Researcher: The target is a NUDIX domain-containing protein from Micrococcaceae: MSIPTLLRESGEVHPPAECQPRAVVAVIVERHGRIALFRRSQSVGHDRGRWHCITGYLESGASPEEQAFVELREETGLTENDLTDFRPGTPLLLVDHRGDPWLVHTFTAVTPRRRLAINDEHDDFRWAAPSKVRRFSNRVAWLDQVLEAAKATPTLGTSS

The starting nanobody, numbered sequentially, is: EVQLVESGGGLVQAGGSLRLSCAASGSIANKLLLRWYRQAPGKQRELVASIYSGDYALYVDSVKGRFTISRDNAENTLYLQMNSLKPEDTAVYYCWDFSLSSSGERYWGQGTQVTVSS

Modeller: Every verdict on binding comes from a computed assessment of the interface, so structures and outcomes alike are predicted, not measured.

Researcher: What does Ser53Asp, in the binder's CDR2, do?

Modeller: It ranks lower than the start, which remains the parent. Neither design has a reliable placement on the target, so contacts cannot explain the difference.

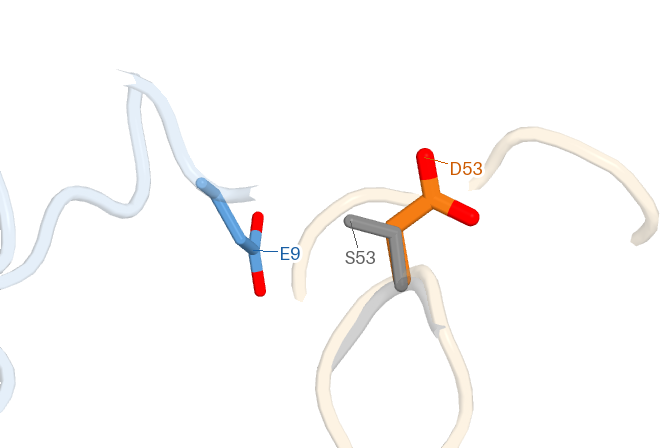
Ser53Asp is shown with target Glu9, binders superimposed, with the old side chain gray, the new one orange and target residues blue. In every panel, a dashed line is a polar contact in that particular model; the text counts only contacts that most of the models share.

Researcher: And Tyr52Leu, next door?

Modeller: The modelled interaction gets weaker. The aromatic ring and hydroxyl are gone, but with both poses uncertain, no particular lost contact can be blamed.

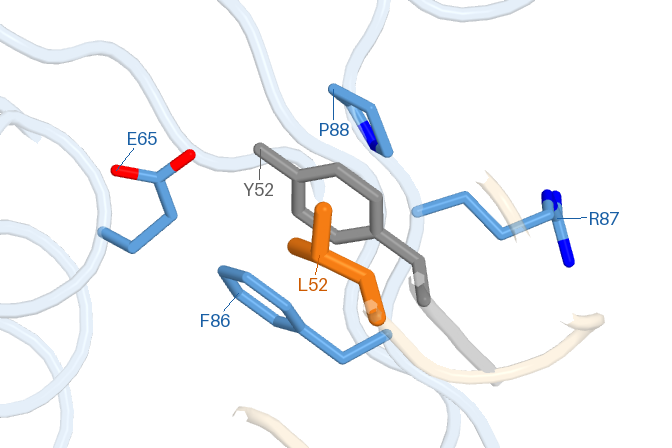
Tyr52Leu appears with target Glu65, Phe86, Arg87 and Pro88.

Researcher: What about Leu32Pro in CDR1 together with Tyr59Ile in CDR2?

Modeller: The pair ranks lower. Proline restricts the backbone and isoleucine replaces a ring, but their effects cannot be separated, and the placement stays unresolved.

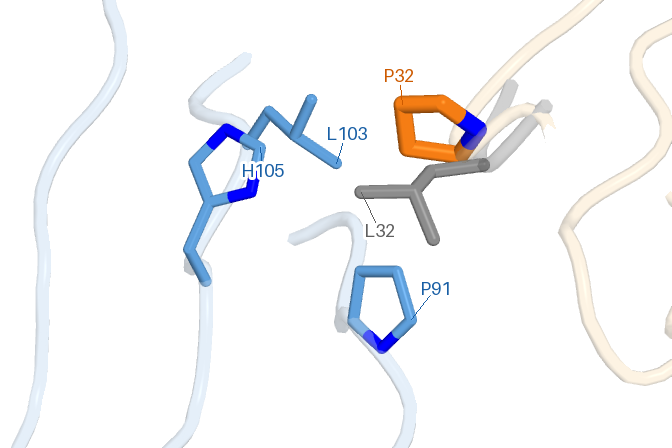
Leu32Pro is overlaid beside target Pro91, Leu103 and His105.

Researcher: How does Ala57Ile in CDR2 fare?

Modeller: It ranks lower than the parent. The side chain gains hydrophobic bulk, but there is no trustworthy pose to interpret.

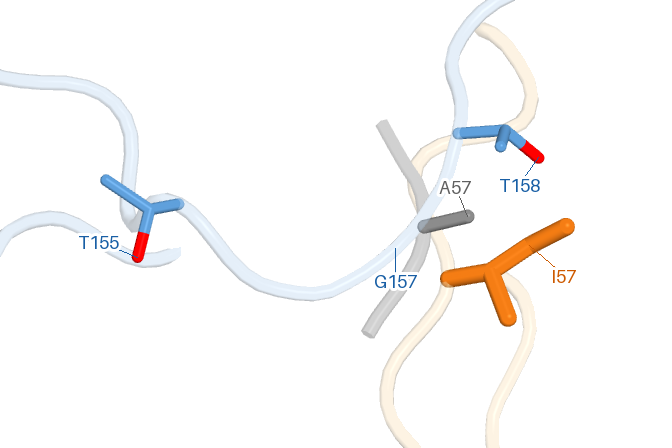
Ala57Ile is drawn with target Thr155, Gly157 and Thr158.

Researcher: And Phe98Trp, enlarging an aromatic residue in CDR3?

Modeller: That weakens the modelled interaction. The pose is still in doubt, leaving the cause open, and the starting sequence remains the parent.

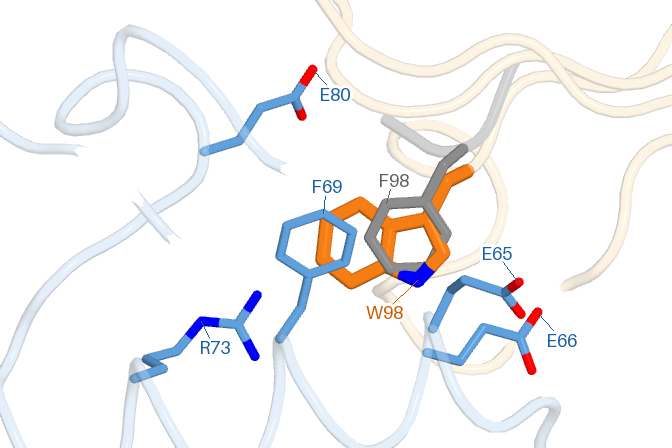
Phe98Trp appears with target residues including Glu66, Phe69 and Arg73.

Researcher: What happens with Ser103Gly, also in CDR3?

Modeller: It ranks higher and becomes the parent. The binder now takes a well-defined pose, with Gly103 just grazing target Arg73. So little contact suggests that the benefit comes from removing a side chain or letting the loop bend differently.

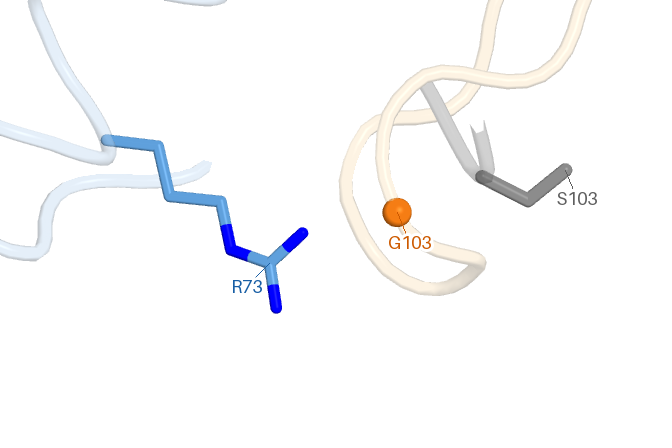
Ser103Gly is overlaid beside target Arg73.

Researcher: On that parent, what does Arg35Phe in CDR1 do?

Modeller: The modelled interaction gets much weaker. Binder Arg35 forms a hydrogen bond to target Ser63 and a salt bridge with target Glu65. Phenylalanine can supply neither, which probably explains why the placement becomes uncertain.

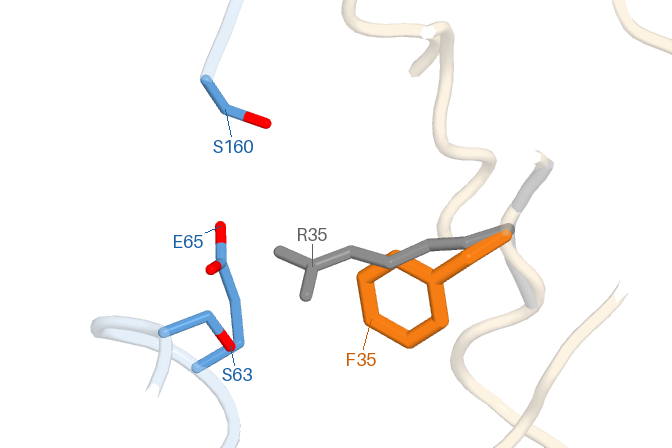
Arg35Phe is overlaid beside target Ser63, Glu65 and Ser160.

Researcher: And Tyr52Gln in CDR2?

Modeller: It ranks far lower. Binder Tyr52 hydrogen-bonds to target Glu65 and rests against that residue, Phe86 and Pro88. With glutamine, no dependable pose emerges. Since glutamine can also donate a hydrogen bond, the ring's shape and reach likely matter.

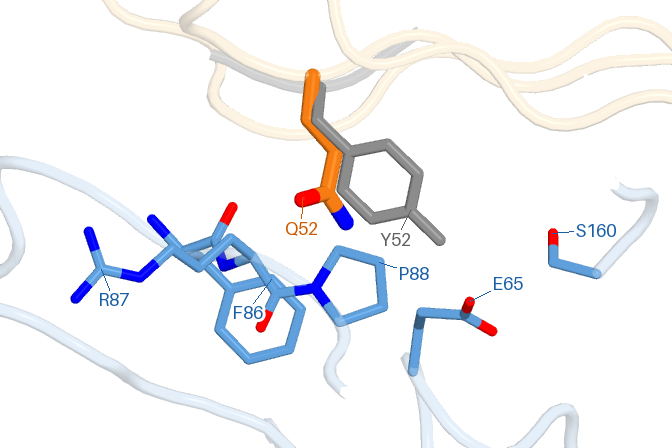
Tyr52Gln is overlaid beside target residues including Glu65, Phe86 and Pro88.

Researcher: What comes of Leu100Ile in CDR3?

Modeller: The modelled interaction gets much stronger, making this the new parent. Both isomers lie against target Phe69, Arg73 and Thr79, with backbone hydrogen bonds to Arg73 and Glu80. Isoleucine trades packing with target Val70 for packing with Glu80. Binder Ser101 also gains contact with target Thr79, plus backbone and side-chain hydrogen bonds to Glu80. Branching closer to the backbone may seat this stretch of loop more snugly.

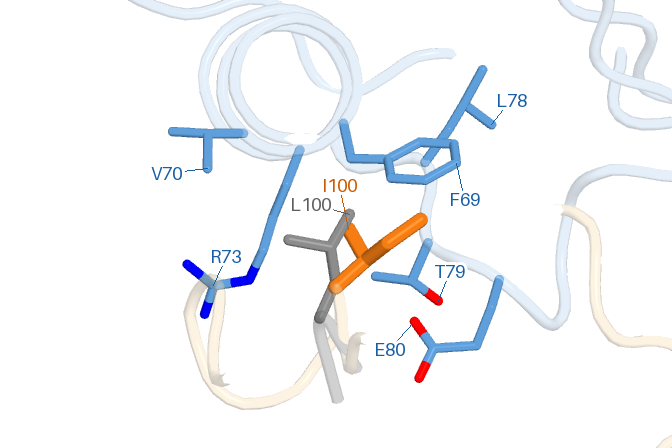
Leu100Ile is drawn with target residues including Phe69, Val70, Thr79 and Glu80.

Researcher: What about Ile100Leu combined with Ser102Arg in the same loop?

Modeller: Together they rank far lower, so the parent keeps Ile100 and Ser102. Leucine shifts its packing from target Glu80 back to Val70. Binder Ser101 loses its contact with target Thr79 and its backbone bond to Glu80, while binder Trp96 loses a hydrogen bond to target Glu66. Neither residue at position 102 engages the target consistently. The previous round points to the reversal as a cause, though arginine may contribute.

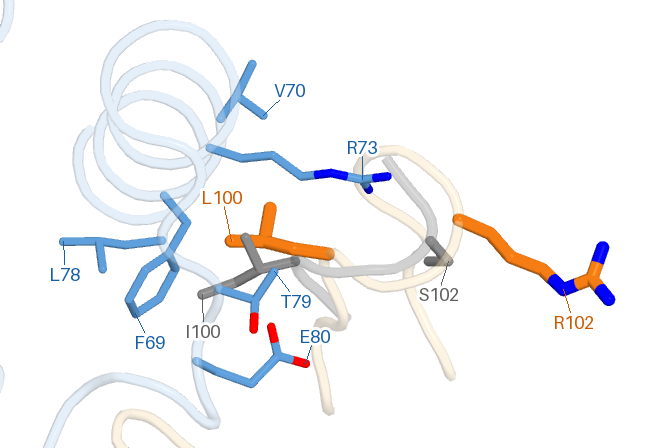
Ile100Leu and Ser102Arg appear with target residues including Val70, Arg73, Thr79 and Glu80.

Researcher: And Gly103Ile in CDR3?

Modeller: The result is a much weaker modelled interaction. Where glycine only brushes target Arg73, isoleucine presses against target Val70, so added hydrophobic contact is no guarantee of progress. Glycine outranks both serine and isoleucine here, suggesting that the loop needs its small size or backbone freedom.

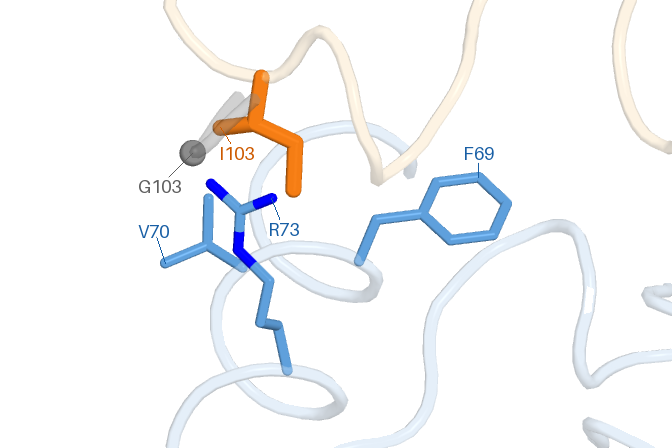
Gly103Ile is shown with target Phe69, Val70 and Arg73.

Researcher: How does Leu33Tyr in CDR1 compare?

Modeller: It ranks far below the parent. Tyrosine keeps leucine's contacts with target Glu65 and Phe69 and adds a hydrogen bond to Glu65. However, the bonds from binder Arg35 to target Ser63 and binder Trp96 to target Glu66 disappear, and binder Ile100 shifts its packing from target Glu80 to Val70. The larger ring seems to disturb the surrounding fit.

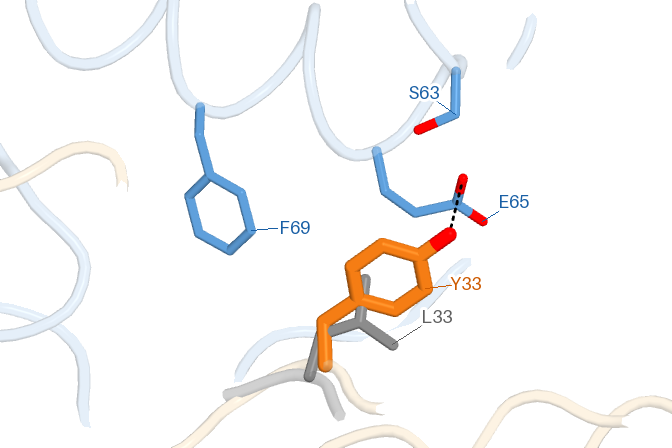
Leu33Tyr appears with target Ser63, Glu65 and Phe69.

Researcher: What do Ser53Asn and Leu58Glu do together in CDR2?

Modeller: They strengthen the modelled interaction, and both are carried forward. Asn53 keeps serine's hydrogen bond to target Asp85, adds packing against it and bonds to the backbone of target Phe86. Position 58 exchanges a glancing contact with target Pro88 for a negative charge near target Glu65, normally unfavorable, and binder Tyr56 loses contact with target Thr153. Asparagine's contacts look helpful, but neither substitution appears alone, so the credit belongs to the pair.

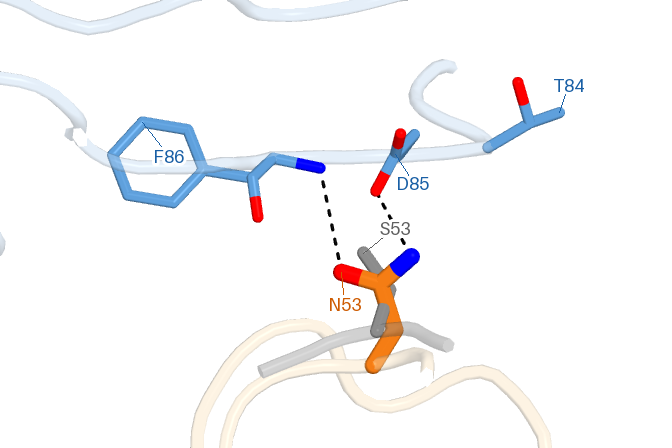
Ser53Asn is drawn with target Thr84, Asp85 and Phe86.

Researcher: What about Arg35Glu in CDR1 with Arg106Ser in CDR3?

Modeller: That design ranks far lower. In the parent, Arg35 engages target Ser63 and Glu65, while Arg106 forms a salt bridge with target Glu66 and a hydrogen bond to the backbone of target Gly61. The variant cannot be placed reliably. Removing both positive charges and adding a negative one plausibly spoils the match to this acidic patch, though this round cannot apportion the damage.

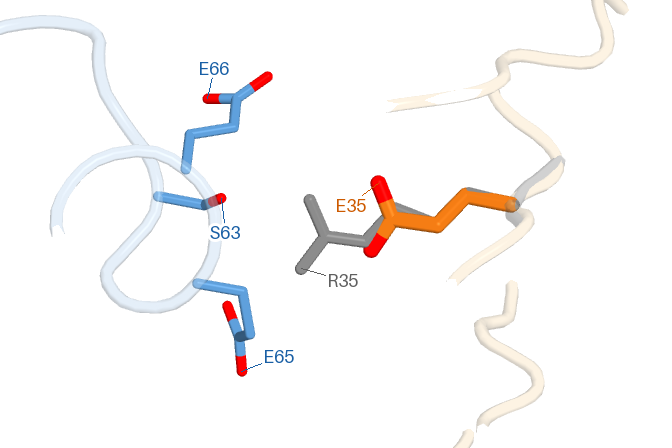
Arg35Glu is overlaid beside target Ser63, Glu65 and Glu66.

Researcher: And Arg106Tyr by itself?

Modeller: The modelled interaction weakens sharply. Tyrosine can donate a hydrogen bond but cannot replace the salt bridge to target Glu66, and the pose becomes doubtful. Arginine's charge, and perhaps its reach to target Gly61, appears important.

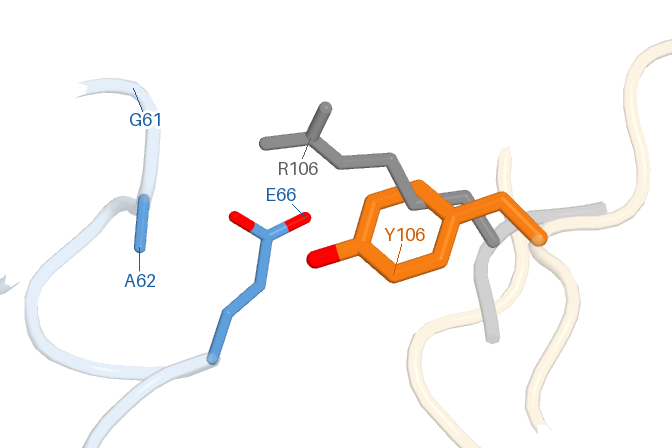
Arg106Tyr is overlaid beside target Gly61, Ala62 and Glu66.

Researcher: What does Arg35Val do in CDR1?

Modeller: It ranks far lower, leaving the parent unchanged. Short, nonpolar valine cannot reproduce arginine's bonds to target Ser63 and Glu65, and the binder has no clear placement. Phenylalanine fares similarly, so the missing charge and hydrogen bonding are likelier causes than size alone.

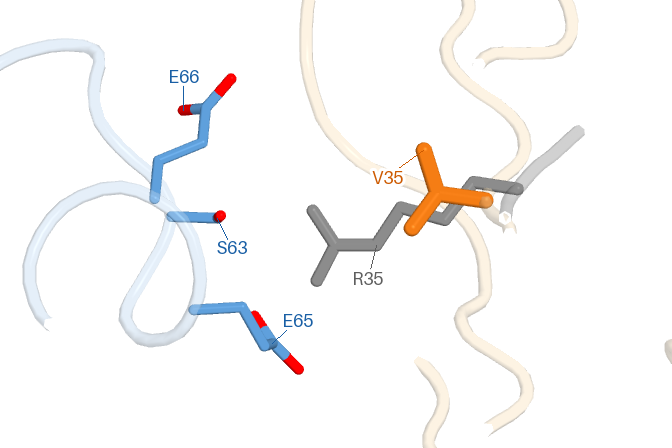
Arg35Val is shown with target Ser63, Glu65 and Glu66.

Researcher: Which design is best overall?

Modeller: The one carrying Ser53Asn, Leu58Glu, Leu100Ile and Ser103Gly. It ranks far higher than the start and has a confidently predicted interface: EVQLVESGGGLVQAGGSLRLSCAASGSIANKLLLRWYRQAPGKQRELVASIYNGDYAEYVDSVKGRFTISRDNAENTLYLQMNSLKPEDTAVYYCWDFSISSGGERYWGQGTQVTVSS

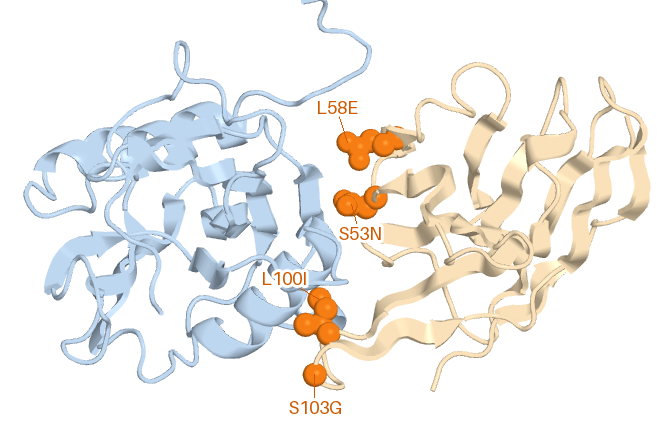
The whole final complex shows the target in pale blue, the binder in pale orange and side chains that differ from the start as orange spheres.

Researcher: What does this target want from a binder?

Modeller: The predictions favor arginines at binder positions 35 and 106, facing Glu65 and Glu66 on the target's helix, with binder Trp96 also bonding to Glu66. Around target Phe69, they favor the hydrophobic side chains of binder Leu32, Leu33, Phe98 and Ile100. In CDR3, isoleucine is preferred to leucine at 100, with Ser99 and Ser101 bonding to target Glu80 and glycine at 103. In CDR2, Tyr52 and Tyr56 cover target Pro88, while Asn53, favored together with Glu58, bonds to the target's strand at Asp85 and Phe86.

They disfavor neutral or acidic replacements for those arginines, losing the ring at 52, enlarging 33 to tyrosine and adding a side chain at 103. A new contact is not expected to help if it costs the surrounding hydrogen bonds and fit.